Side-chain preferences of an antibody Fv against a winged helix regulator

A tyrosine on one of the target's helices, contacted by both antibody chains, was the most distinctive residue of the binding site. The target was a winged helix family transcriptional regulator from Lachnospiraceae. All structures and outcomes described here were computed from predicted interfaces, not measured.

Target sequence: MGKMLVISFKDDNDEKVFHEVVNLLEQYEFQDMKEIKYQPVLTFDNFVVDPQELSVKKDGRLLDFNYREFSLLYLLASHKGMVFKYDYLYEILWGDHYIQETNSNITSLVSGVRTMIEKDTKHPRYILTVRGIGYRFNASYSEST

Starting Fv: VH: QVQLQESGPGLVKPSETLSLTCTVSGFSGRGGIWHWVRQAPGKGLEWLGVIDSLGLALYNTPFTSRLTISVDTSKNQFSLKLSSVTAADTAVYYCAREIWSALVHWGQGTLVTVSS VL: EIVLTQSPDFQSVTPKEKVTITCRASQSVSSYLHWYQQKPDQSPKLLIKHISTLQSGIPSRFSGSGSGTDFTLTINSLEAEDAATYYCQQSKSELWTFGQGTKLEIK

Numbering runs sequentially along each chain; binder residues are labelled VH or VL, and all others belong to the target. Initially, CDR-H2 and VL Glu94 gathered around that tyrosine, Tyr67, while CDR-H3 faced Arg68 and the stretch from Trp94 to Asp96. Each variant was built on, and compared with, the best design so far, called the template.

Aspartate in place of VH Ser101, in CDR-H3, was predicted to be advantageous. The serine had only grazed Arg68, whereas the aspartate formed a salt bridge with it. Arg68 already paired with VH Glu98, and its broad, positively charged guanidinium group apparently had room for another acidic partner. This variant became the template.

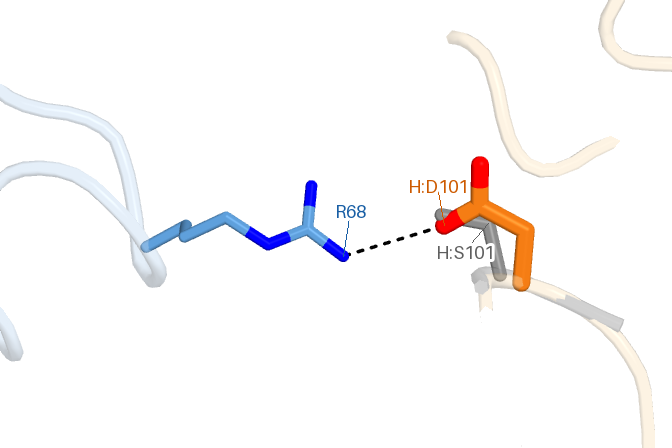
Aspartate (orange) in place of VH Ser101 (gray), with target Arg68 in blue. These views use one predicted model apiece and draw its polar contacts as dashes; the description keeps to bonds found in a majority of the models.

Tryptophan in place of VH Ser53, in CDR-H2, was predicted to be damaging. The main-chain hydrogen bond to Lys37 persisted, but the indole added no contact, and neighbouring VH Leu54 lost its packing against Ile92. The extra bulk may have shifted the loop, and serine was retained.

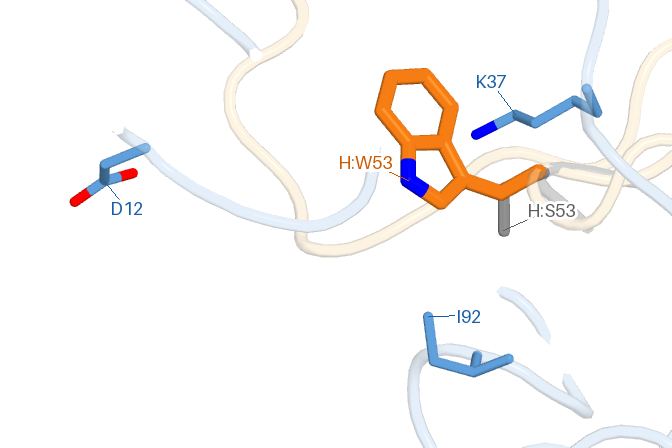
Tryptophan in place of VH Ser53, with target Asp12, Lys37 and Ile92.

A variant with tyrosine in place of VH Asp101 was predicted to be damaging. The tyrosine lay against Arg68 and Trp94 and hydrogen-bonded to the latter, but the salt bridge disappeared. These neutral contacts seemingly could not replace the charge pair, so aspartate stayed.

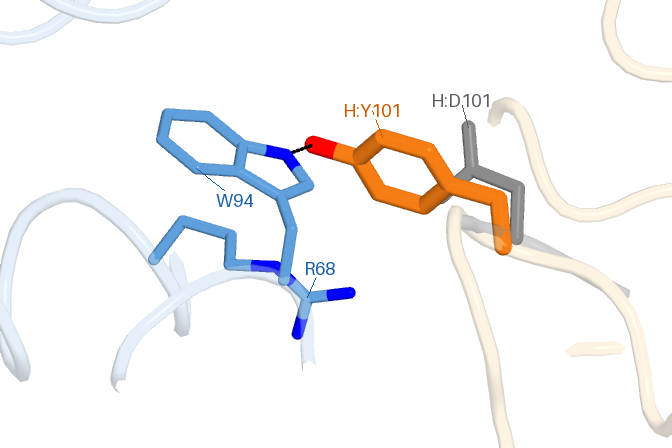
Tyrosine in place of VH Asp101, with target Arg68 and Trp94.

In CDR-H3, valine in place of VH Trp100 was predicted to be advantageous. Both residues packed against Trp94 and shared a backbone-to-backbone hydrogen bond with it, but valine exchanged a contact with Asn105 for one with Asp96. A compact side chain may fit more easily where two backbones approach closely. The edit was carried forward.

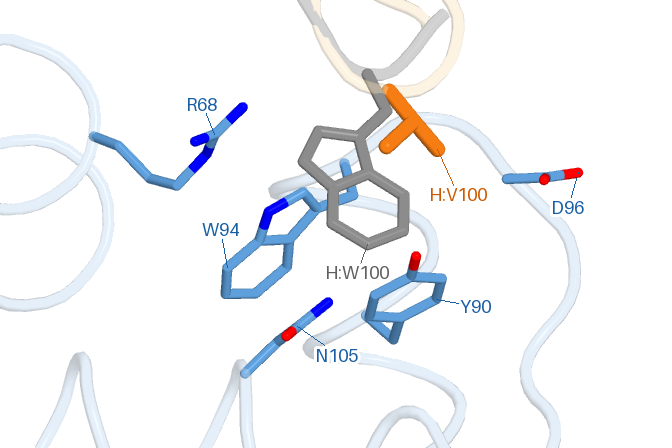
Valine in place of VH Trp100, with target Arg68, Tyr90, Trp94, Asp96 and Asn105.

Histidine in place of VH Ile33, in CDR-H1, was predicted to be damaging. It preserved the isoleucine's contact with Trp94 and also reached Leu93. However, VH Glu98 lost its salt bridge to Arg68, and VH Val100 its backbone bond to Trp94, suggesting that the polar ring unsettled CDR-H3. Isoleucine was kept.

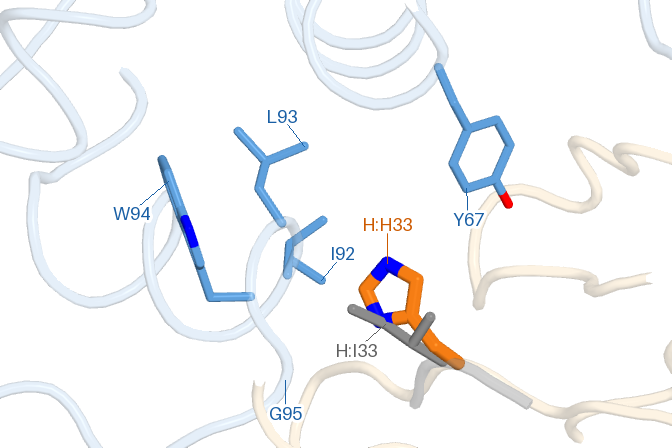
Histidine in place of VH Ile33, with target Tyr67 and Ile92 through Gly95.

Serine in place of VH Ile99, in CDR-H3, was predicted to be tolerated, with no clear gain. Like the isoleucine, it rested against Asp96, to which it added a hydrogen bond, while VH Arg30 gained packing against Glu91. The cost of stripping water from the polar groups may have offset the new bond. The template was unchanged.

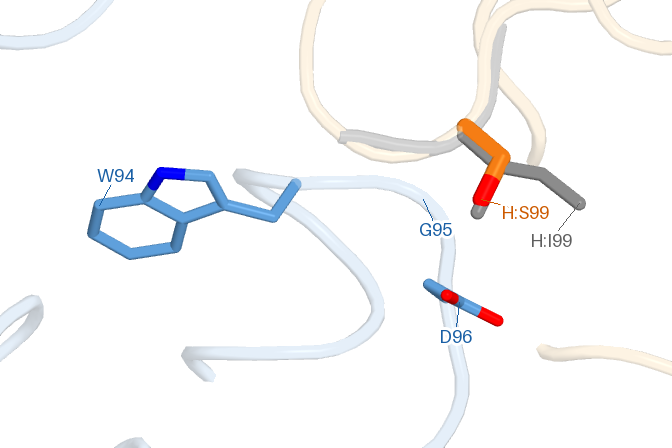
Serine in place of VH Ile99, with target Trp94, Gly95 and Asp96.

Alanine in place of VH Val100 was predicted to be tolerated and was not adopted. Packing against Trp94 was lost, but the backbone hydrogen bond and the Asp96 contact survived. The position therefore seemed to depend little on the valine's additional nonpolar surface.

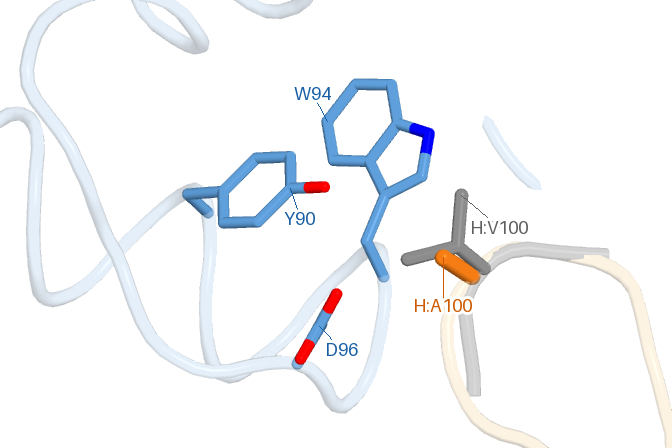
Alanine in place of VH Val100, with target Tyr90, Trp94 and Asp96.

In CDR-H2, asparagine in place of VH Asp52 was predicted to be advantageous. The aspartate had packed against Tyr67, made a main-chain hydrogen bond to it and bonded to Ser71. Asparagine preserved these interactions and added a side-chain hydrogen bond to Tyr67. An amide can donate hydrogen bonds as well as accept them, which probably suited this helix better than a similarly sized carboxylate. The edit joined VH Val100 and VH Asp101 in the template.

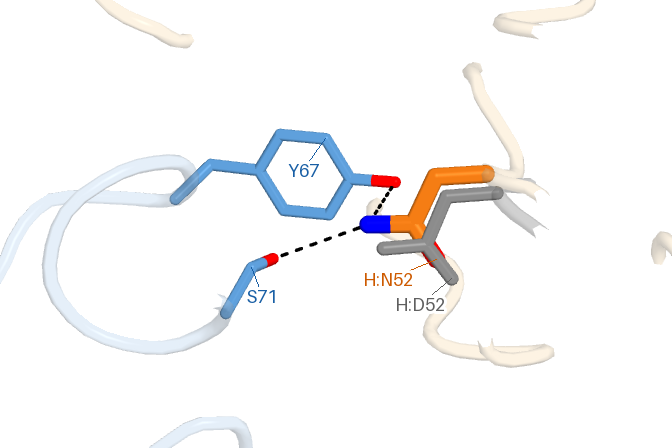
Asparagine in place of VH Asp52, with target Tyr67 and Ser71.

Tryptophan in place of VH Asp101 was predicted to be damaging and was set aside. The indole lay against Arg68 but could not form the aspartate's salt bridge. Together with the serine and tyrosine results, this implied that negative charge mattered more here than contact area.

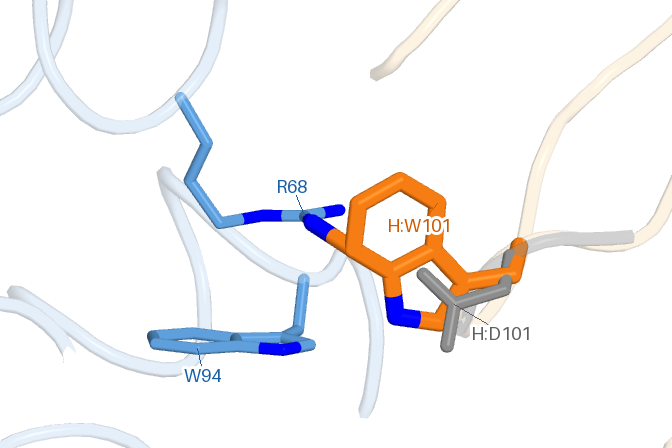
Tryptophan in place of VH Asp101, with target Arg68 and Trp94.

A variant carrying proline in place of VH Gly31, in CDR-H1, was predicted to be tolerated. The proline ring settled against Glu91 and Ile92, which the glycine had scarcely reached, but VH Arg30 lost its salt bridge to Asp87. Gain and loss may have cancelled, and the template kept glycine.

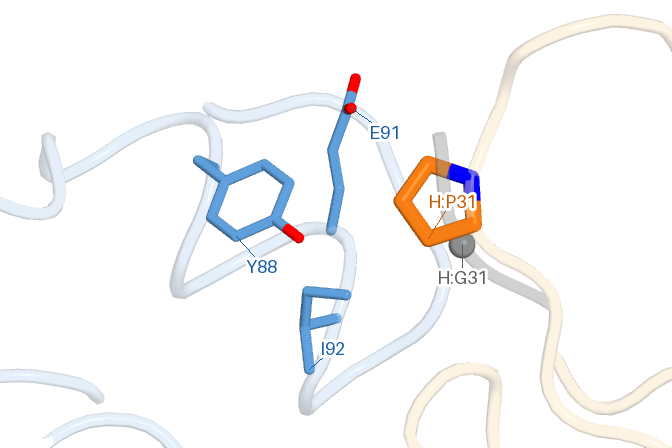
Proline in place of VH Gly31, with target Tyr88, Glu91 and Ile92.

Phenylalanine in place of VH Leu58, in CDR-H2, was predicted to be essentially neutral. Either side chain covered the target's Leu54 and Tyr67, although with phenylalanine VL Glu94 no longer packed against Tyr67. This nonpolar patch appeared to accept a ring without rewarding it, and leucine remained.

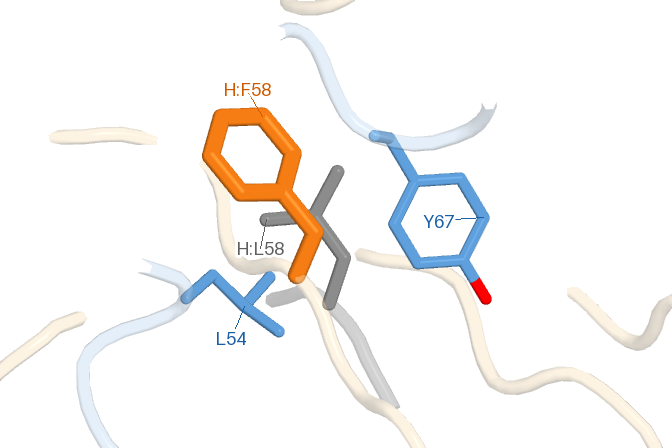
Phenylalanine in place of VH Leu58, with target Leu54 and Tyr67.

Alanine in place of VH Val100, now on the template containing VH Asn52, was again predicted to be tolerated. As before, it gave up packing against Trp94 while holding the backbone bond and the Asp96 contact. Valine stayed.

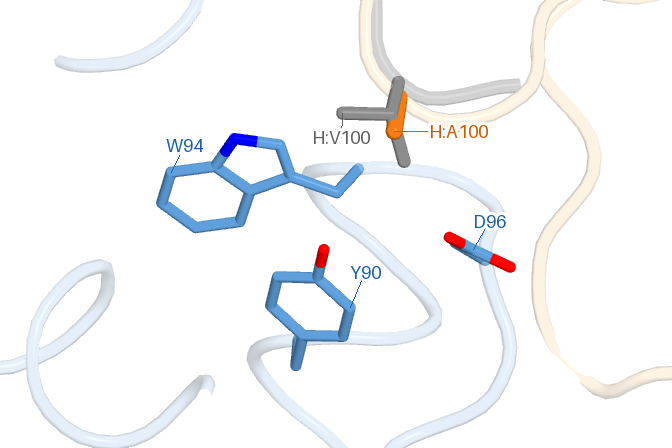
Alanine in place of VH Val100, shown beside target Tyr90, Trp94 and Asp96.

Valine in place of VH Asn52 was predicted to be severely damaging. Packing and the main-chain bond to Tyr67 remained, but the side-chain hydrogen bonds to Tyr67 and Ser71 vanished, and VH Leu54 lost contact with Ser71 and Ile92. Aspartate and asparagine had both bonded to Ser71, so a polar group here may help seat the surrounding loop. Asparagine was retained.

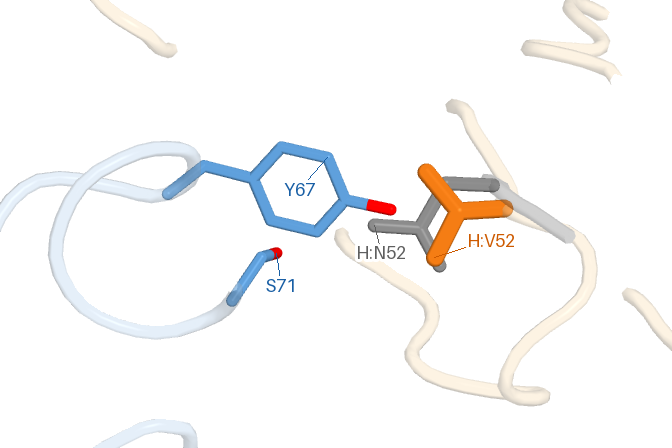
Valine in place of VH Asn52, with target Tyr67 and Ser71.

Isoleucine in place of VH Leu54, in CDR-H2, was predicted to be tolerated and left the template unchanged. It reproduced the leucine's main-chain hydrogen bond to Gln39 and its packing against Ser71, Leu75 and Ile92. This largely hydrophobic surface seemed indifferent to where the side chain branched.

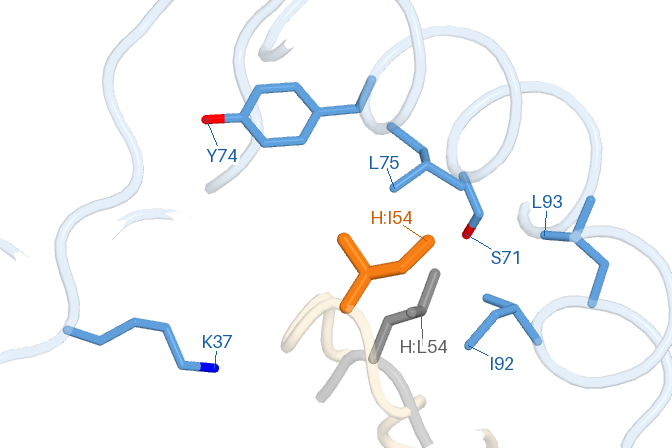
Isoleucine in place of VH Leu54, with target Lys37, Ser71, Tyr74, Leu75, Ile92 and Leu93.

The best design combined asparagine in place of VH Asp52, valine in place of VH Trp100 and aspartate in place of VH Ser101. It was predicted to be far better than the starting Fv, and its interface was modelled with confidence.

Final Fv: VH: QVQLQESGPGLVKPSETLSLTCTVSGFSGRGGIWHWVRQAPGKGLEWLGVINSLGLALYNTPFTSRLTISVDTSKNQFSLKLSSVTAADTAVYYCAREIVDALVHWGQGTLVTVSS VL: EIVLTQSPDFQSVTPKEKVTITCRASQSVSSYLHWYQQKPDQSPKLLIKHISTLQSGIPSRFSGSGSGTDFTLTINSLEAEDAATYYCQQSKSELWTFGQGTKLEIK

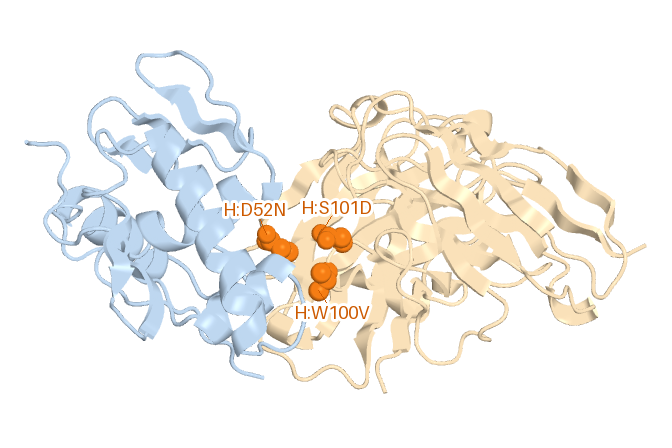
The final complex, with the target in pale blue, the binder in pale orange and side chains differing from the start as orange spheres.

Overall, the predictions favored a binder that held the helix bearing Tyr67 and Ser71 through CDR-H2, with a small hydrogen-bonding side chain, preferably asparagine, at VH 52. Hydrophobic residues surrounded it: leucine or isoleucine at VH 54, leucine or phenylalanine at VH 58, and the unvaried VH Leu56. In CDR-H3, they favored aspartate at VH 101, joining VH Glu98 at Arg68, and a compact valine or alanine at VH 100 beside the Trp94 backbone. VH Arg30, paired with Asp87 and Glu91, and VL Glu94, against Asn66 and Tyr67, also supported the modelled interface, though neither was varied. The predictions disfavored valine at VH 52 most strongly, along with aromatic residues at VH 101, tryptophan at VH 53 and histidine at VH 33, each of which cost a polar interaction or a neighbour's packing.